# Side-chain changes in a minibinder against a YdeI/OmpD-associated protein

The target is a bacterial protein annotated as bacteriocin-protection, YdeI or OmpD-associated, possibly a single domain of it.

Target sequence: MNEPGLEQVRAAKADGRWDNANTASELNVPEDFLAALEDNPEAKRFFDTLNKSSRYVIAHELTNAKKTVTRKKRFNKFLNMLLRGAKP

Starting binder: SSEARRRQDLADIDRNMRYAQRKIRALEQRYRRVERSPSGGSPAGRAELEDIRQELRSLFRFRDTLEEFKAEPLAQ

Predicted structure:
Amino acid sequence: MNEPGLEQVRAAKADGRWDNANTASELNVPEDFLAALEDNPEAKRFFDTLNKSSRYVIAHELTNAKKTVTRKKRFNKFLNMLLRGAKP
Amino acid sequence: SSEARRRQDLADIDRNMRYAQRKIRALEQRYRRVERSPSGGSPAGRAELEDIRQELRSLFRFRDTLEEFKAEPLAQ
């Protein structure tokens, strides 16, 4: 069975399959991160100043972390950045 | 002001697009290293190659979405 190479990944992307239900869910910051913001008022205040592209960075990176360890690392990274007023 | 906010929004998008491109290049390099390794054809190696392909696809979507944000009209 043939495995796709890097060129096949790029070619499939070039076919323009942007939209499906999974990509739409990537636009929303996960509920557990929003709950953590409620426990951290300074981070919540800074998060509320973020534009949609900055919120999308957080949403995308948390939604697309395949390993639990990776997701936890990204979660804590973003929360710590927001606590110190740094954009993602 | 709205103009200052928009300029900062565009700068944020550009920064995040550059970040995405750096991750893509790193993943492509890692893909080649795993593919060339003695264990690249093993079940673990094949699984890692598939994981990298999936992450690349998600990063391509990420760049495309940021490009759409950048193309939105500035005068809202």
């Amino acid at each position: 069975m043939n495995e796709p190479g890097l060129e096949q990944v790029r070619a499939a992307k070039a076919d323009g399959r942007w939209d499906n239900a999974n990509t739409a869910s990537e636009l929303n910051v996960p509920e557990d991160f929003l709950a953590a913001l409620e426990d951290n008022p300074e981070a919540k205040r800074f998060f509320d100043t973020l534009n949609k592209s900055s919120r999308y960075v957080i949403a995308h990176e948390l939604t697309n972390a395949k390993k639990t360890v990776t997701r936890k690392k990204r979660f804590n990274k973003f929360l710590n950045m927001l606590l110190r007023g740094a954009k993602p | 002001s709205s103009e200052a906010r928009r300029r900062q929004d565009l700068a944020d998008i550009d920064r995040n697009m550059r970040y995405a491109q750096r991750k893509i290049r790193a993943l492509e390099q890692r893909y080649r290293r795993v593919e060339r390794s003695p264990s690249g054809g093993s079940p673990a190696g094949r699984a890692e190659l598939e994981d990298i392909r999936q992450e690349l696809r998600s990063l391509f979507r990420f760049r495309d979405t940021l490009e759409e944000f950048k193309a939105e009209p500035l005068a809202q």

All structures and changes in binding described here are computed, and none has been measured.

## Trial 1: D9Q and F69Y

In the binder's first helix, Asp9 packs against the target's Asn51 and hydrogen-bonds to it. In the second helix, Phe69 rests on target Lys52, Ser53 and Tyr56.

The double change is a much poorer predicted binder, so the starting design remains the parent. Tyr69 keeps the same neighbours, but Gln9 loses the hydrogen bond and only grazes Asn51 and Ser53. The longer side chain may overshoot its partner, though a cost from the added tyrosine hydroxyl cannot be excluded.

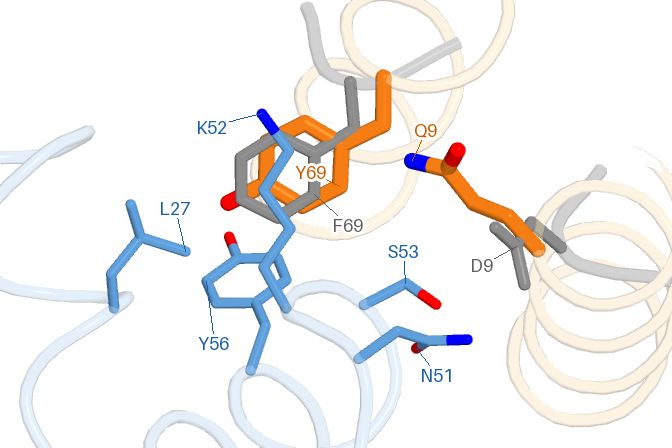
D9Q and F69Y near target Asn51, Lys52, Ser53 and Tyr56, with old side chains gray, new ones orange and target residues blue. The close-ups each come from a single predicted structure, whose polar contacts are dashed; some don't hold up in repeat predictions, and the text doesn't count them.

## Trial 2: F62M

Binder Phe62, in the second helix, lies against Tyr56, Val57 and His60 on a target helix.

The modelled interaction gets stronger, and this design becomes the parent. Met62 keeps those contacts and also reaches target Glu61, while binder Asn16 gains a hydrogen bond to target Ser53. A flexible hydrophobic chain probably follows this surface better than a rigid ring, enough to offset a lost salt bridge between binder Arg61 and target Glu26.

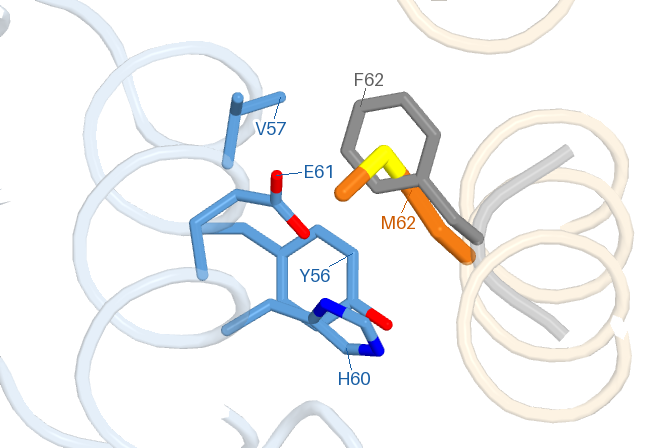
F62M beside target Tyr56, Val57, His60 and Glu61.

## Trial 3: L49V and M62F

Both changes fall in the binder's second helix. Leu49 has no steady contact with the target, whereas Met62 touches target Tyr56, Val57, His60 and Glu61.

The calculation disfavors the pair, and the parent stays. Val49 makes no steady contact either. With phenylalanine back, the binder shifts and loses both the Glu61 contact and Asn16's bond to target Ser53. This largely mirrors the previous trial, pointing to the ring as the likely cause, although Val49 may contribute.

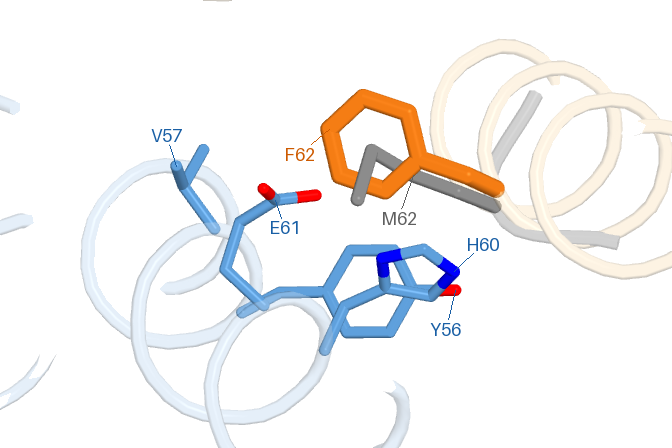
M62F against target Tyr56, Val57, His60 and Glu61.

## Trial 4: I13A

Ile13, in the binder's first helix, only brushes target Ser53 in the parent.

Alanine gives a poorer predicted binder and is dropped. It brushes the same serine, so the contacts do not explain the loss. Isoleucine's bulk may help support the binder's own structure beside the interface.

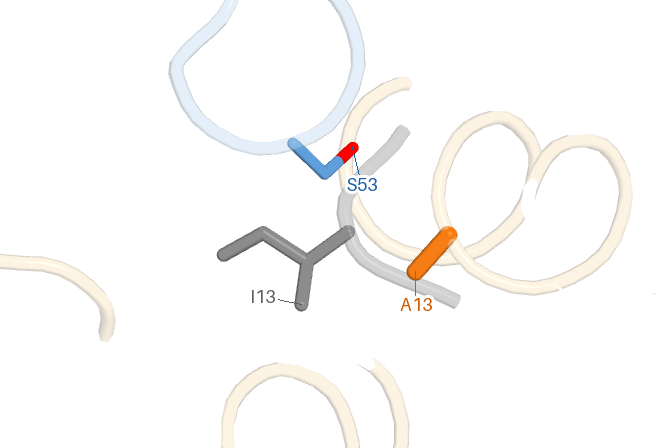
I13A next to target Ser53.

## Trial 5: R25D

Arg25 sits in the binder's first helix without a lasting target partner.

Predicted binding is about the same, and the parent is kept. Asp25 finds no partner either, which probably explains why even a charge reversal is tolerated.

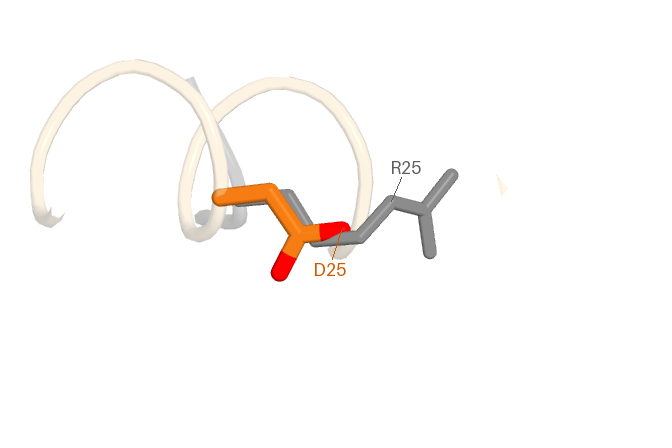
R25D, with no target residue close enough to be drawn.

## Trial 6: Q54G

From the binder's second helix, Gln54 hydrogen-bonds to Lys66 in a target loop.

The calculation shows no real preference, so glutamine stays. Glycine gives up the bond altogether. A link between flexible polar side chains may be worth little when water can satisfy both.

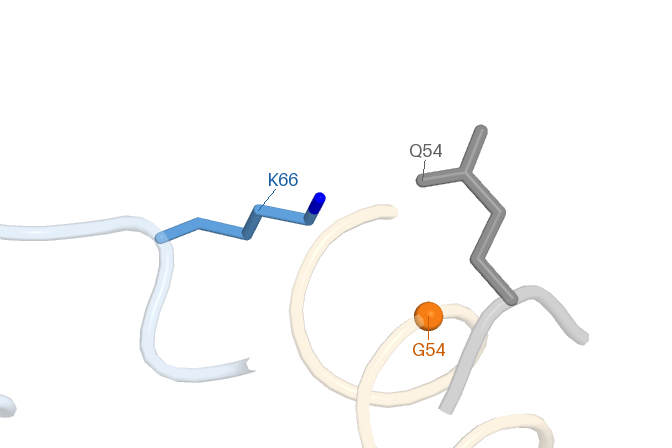
Q54G near target Lys66.

## Trial 7: S58R and D64H

In the binder's second helix, Ser58 hydrogen-bonds to target His60, including through its backbone. Further along, Asp64 makes only marginal contact with target Lys13.

Together the changes weaken the modelled interaction, and neither is kept. Arg58 retains the backbone bond and packs on target Asn64, but loses the other bond to His60. His64 lies against target Trp18 and Asn20, hydrogen-bonding to the latter. New contacts are thus no guarantee of improvement. Arginine may be too bulky here, or the added positive charge may suit this lysine-rich target poorly, but the two changes cannot be separated.

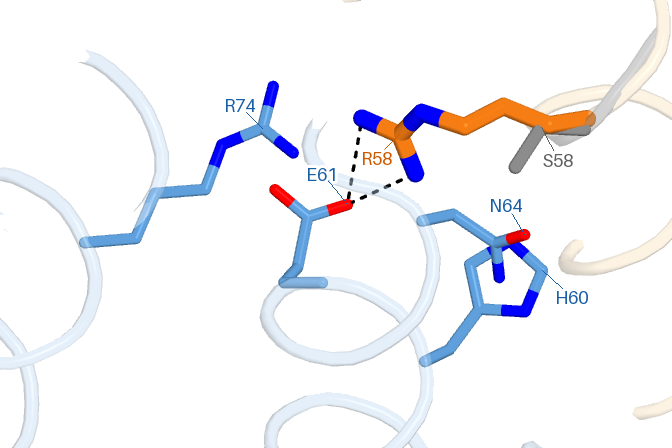
S58R among target His60, Glu61, Asn64 and Arg74.

## Trial 8: R46K and R61D

Both arginines belong to the binder's second helix. Arg46 has no steady target contact, and Arg61 hydrogen-bonds to target Asn64.

The pair leaves predicted binding roughly unchanged and is not carried forward. Lys46 remains unengaged, while Asp61 loses the bond and just skims target Tyr56. Arg61's partners vary between models, suggesting a mobile side chain that anchors little.

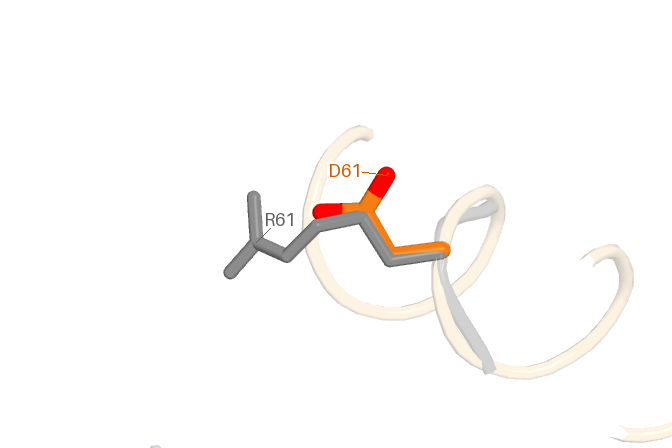
R61D, with the old binder overlaid on the new pose and no target residue near enough to be drawn.

## Trial 9: D9N and S58N

Binder Asp9 hydrogen-bonds to target Asn51, and binder Ser58 to target His60. Both become asparagine.

This design is a better predicted binder and takes over as the parent. Asn9 preserves the Asn51 bond that glutamine lost, consistent with a need for a short polar side chain. Asn58 keeps the backbone bond to His60 and trades serine's other bond for packing on target Asn64. Either that packing or the removal of charge at position 9 could account for the gain.

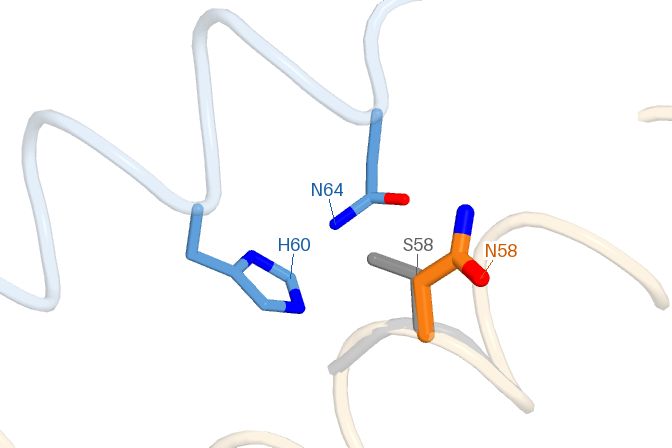
S58N beside target His60 and Asn64.

## Trial 10: N58A

The binder's newly placed Asn58 packs on target Asn64, with its backbone bonded to target His60.

Alanine does about as well in the calculation, and the parent keeps Asn58. Both contacts survive, so the amide appears dispensable. A backbone bond needs no particular side chain, and a methyl group seems sufficient for the packing.

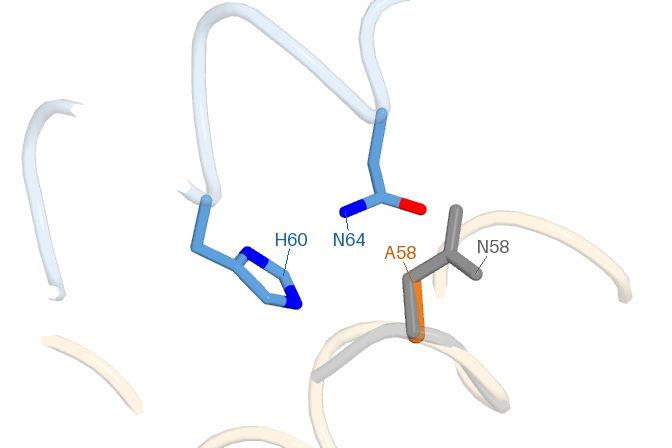
N58A beside target His60 and Asn64.

## Trial 11: D12L

Asp12, in the binder's first helix, hydrogen-bonds to target Asn51 and forms a salt bridge with target Lys87, packing against both.

The modelled interaction holds roughly steady, and the change is not adopted. Leu12 retains only the packing on Asn51, while binder Arg61 regains its salt bridge to target Glu26. That may compensate, or the aspartate's polar bonds may barely repay the cost of shedding water.

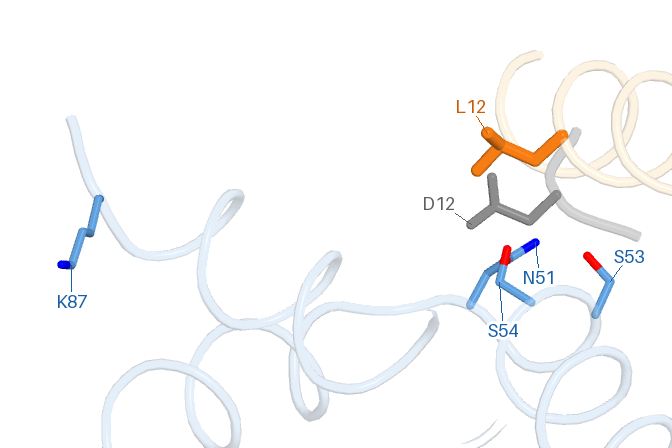
D12L near target Asn51, Ser53, Ser54 and Lys87.

## Trial 12: L56M

Leu56, in the binder's second helix, lightly touches target Leu6 and Val9.

Methionine is neither favored nor disfavored by the calculation, leaving the parent in place. It makes no steady target contact, so leucine's light touch probably contributes little.

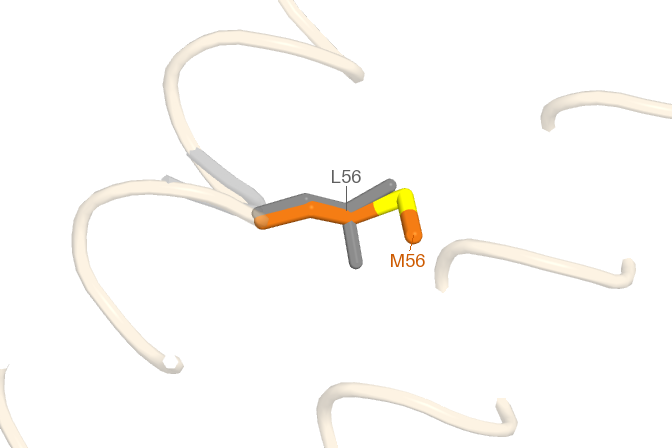
L56M, with the old binder overlaid on the new pose and no target residue within drawing range.

## Trial 13: R36Y

Arg36 lies late in the binder's first helix and holds no steady contact with the target.

Predicted binding is much the same, so arginine remains. Tyr36 just reaches target Met1, and a glancing contact with a chain end probably buries too little surface to matter.

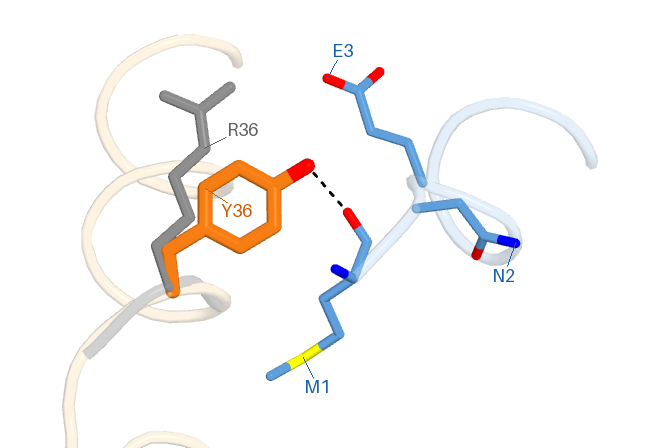
R36Y near target Met1, Asn2 and Glu3.

## Trial 14: F60H and D64A

On the binder's second helix, Phe60 packs against target Val9, Arg10 and Lys13. In the current parent, Asp64 forms a salt bridge with that lysine.

The calculation finds little difference, and the parent is retained. Yet neither His60 nor Ala64 keeps a steady target contact. The contacts do not explain this tolerance, though the patch may contribute less than its appearance suggests.

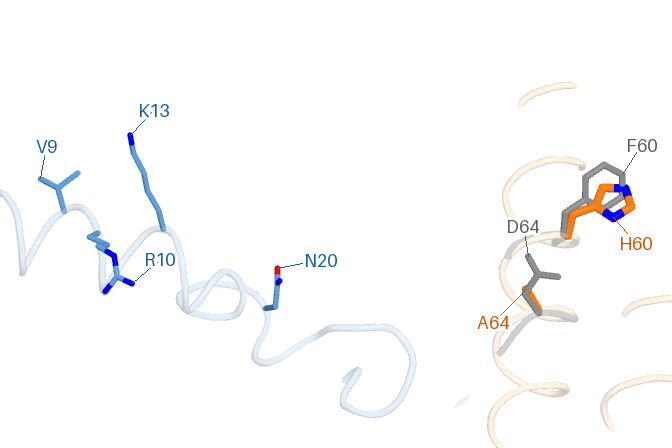
F60H and D64A near target Val9, Arg10, Lys13 and Asn20.

## Trial 15: R32Y and L59H

Arg32, in the binder's first helix, sits close to the like-charged target Arg10. Leu59, in the second, grazes target His60 and Glu61.

The result is a comparable predicted binder, and neither change is kept. Tyr32 removes the charge clash and packs on target Leu6, while His59 packs on Glu61 and hydrogen-bonds to it. However, binder Asp51 loses its salt bridge to target Lys66, and binder Lys23 approaches target Lys77. The gains and losses may cancel.

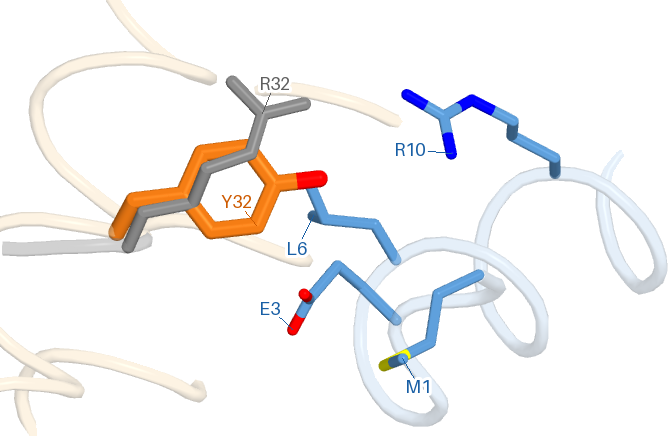
R32Y near target Met1, Glu3, Leu6 and Arg10.

## Trial 16: E28D

Glu28, in the binder's first helix, packs on target Leu6 and forms a salt bridge with target Arg10.

Shortening it has no clear effect on the modelled interaction, and the parent stands. Asp28 loses the bridge and scarcely reaches Leu6. New packing elsewhere, including binder Arg57 on target Trp18, may make up the difference.

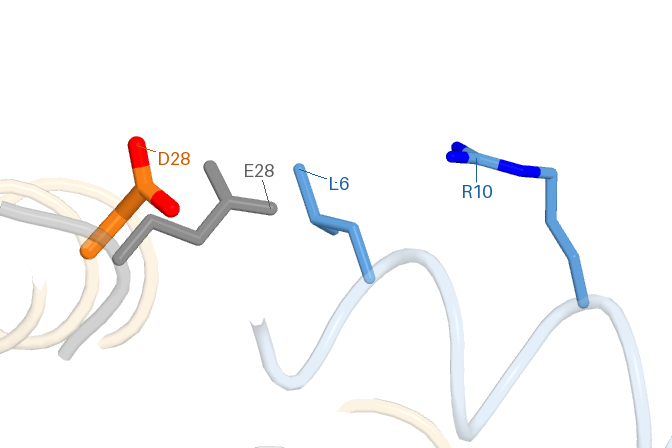
E28D beside target Leu6 and Arg10.

## Trial 17: D64K

This change reverses the charge of binder Asp64, the salt-bridge partner of target Lys13.

Predicted binding stays about level, so aspartate is retained. Lys64 lies against target Trp18 instead. Together with trial 14, this suggests that the bridge is dispensable. It also casts some suspicion on Arg58 in trial 7, although histidine at position 64 was never tested alone.

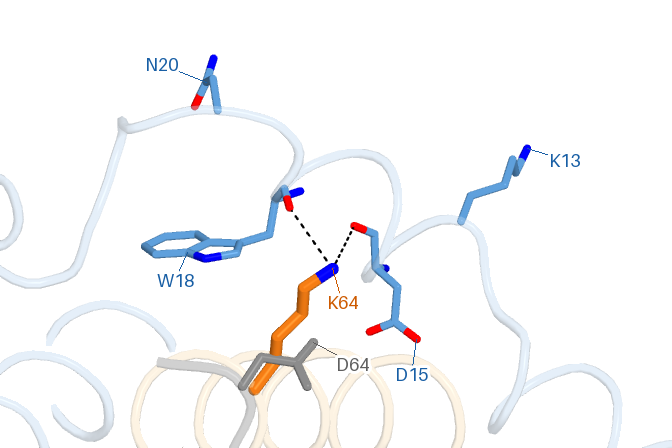
D64K among target Lys13, Asp15, Trp18 and Asn20.

## Trial 18: I13T

Binder Ile13, still only brushing target Ser53, is replaced by the smaller, polar threonine.

The change is disfavored by the calculation and discarded. Thr13 packs on Ser53 and hydrogen-bonds to it, but binder Asp12 loses its hold on target Asn51, and binder Glu72 loses its salt bridge to target Lys52. Since alanine also weakened predicted binding, hydrophobic bulk here probably helps position the surrounding interface.

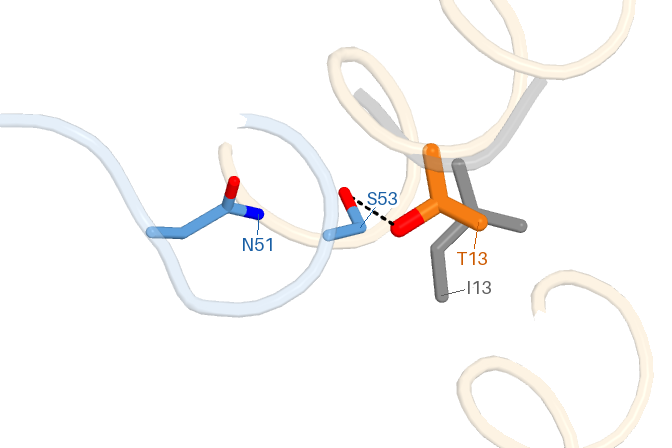
I13T near target Asn51 and Ser53.

## The design with D9N, S58N and F62M

The best design is the parent from trial 9. It is a much better predicted binder than the start, and its interface is modelled with confidence.

Final binder: SSEARRRQNLADIDRNMRYAQRKIRALEQRYRRVERSPSGGSPAGRAELEDIRQELRNLFRMRDTLEEFKAEPLAQ

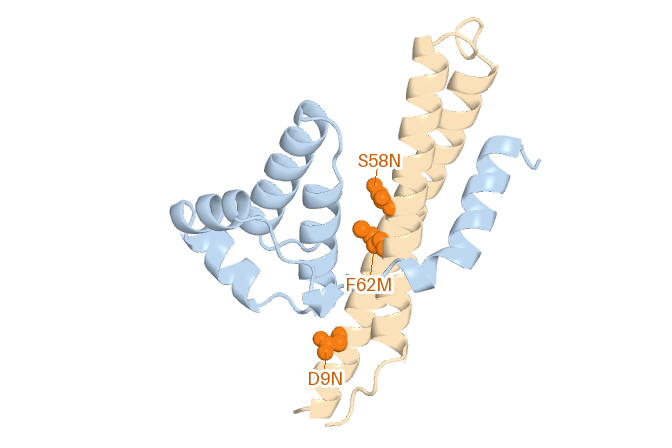
The final complex, with the target pale blue, the binder pale orange and the changed side chains as orange spheres.

## What the predictions favor

The target's stretch from Asn51 to Asn64 appears to matter most. Against its Tyr56, Val57, His60 and Glu61, the predictions favor a flexible methionine over phenylalanine at binder position 62. They also favor isoleucine over smaller residues at 13, despite its slight direct contact. The best design has a short polar side chain at 9, bonded to target Asn51, and a compact one at 58, where asparagine and alanine both serve and the backbone engages target His60.

Binder Asn16, Tyr19, Lys23, Thr65 and Phe69 line the same target helix, with Lys23 pairing with target Glu61 and Thr65 bonding to target Tyr56. None was changed alone, so their individual importance is uncertain.

The predictions argue against shrinking Ile13 or restoring Phe62, and against the combinations D9Q with F69Y and S58R with D64H. They are largely indifferent to the changes tried opposite target Leu6, Val9, Arg10 and Lys13, and to the loss of several salt bridges. Overall, they appear to reward a good fit around the target's Tyr56 helix more than additional polar contacts.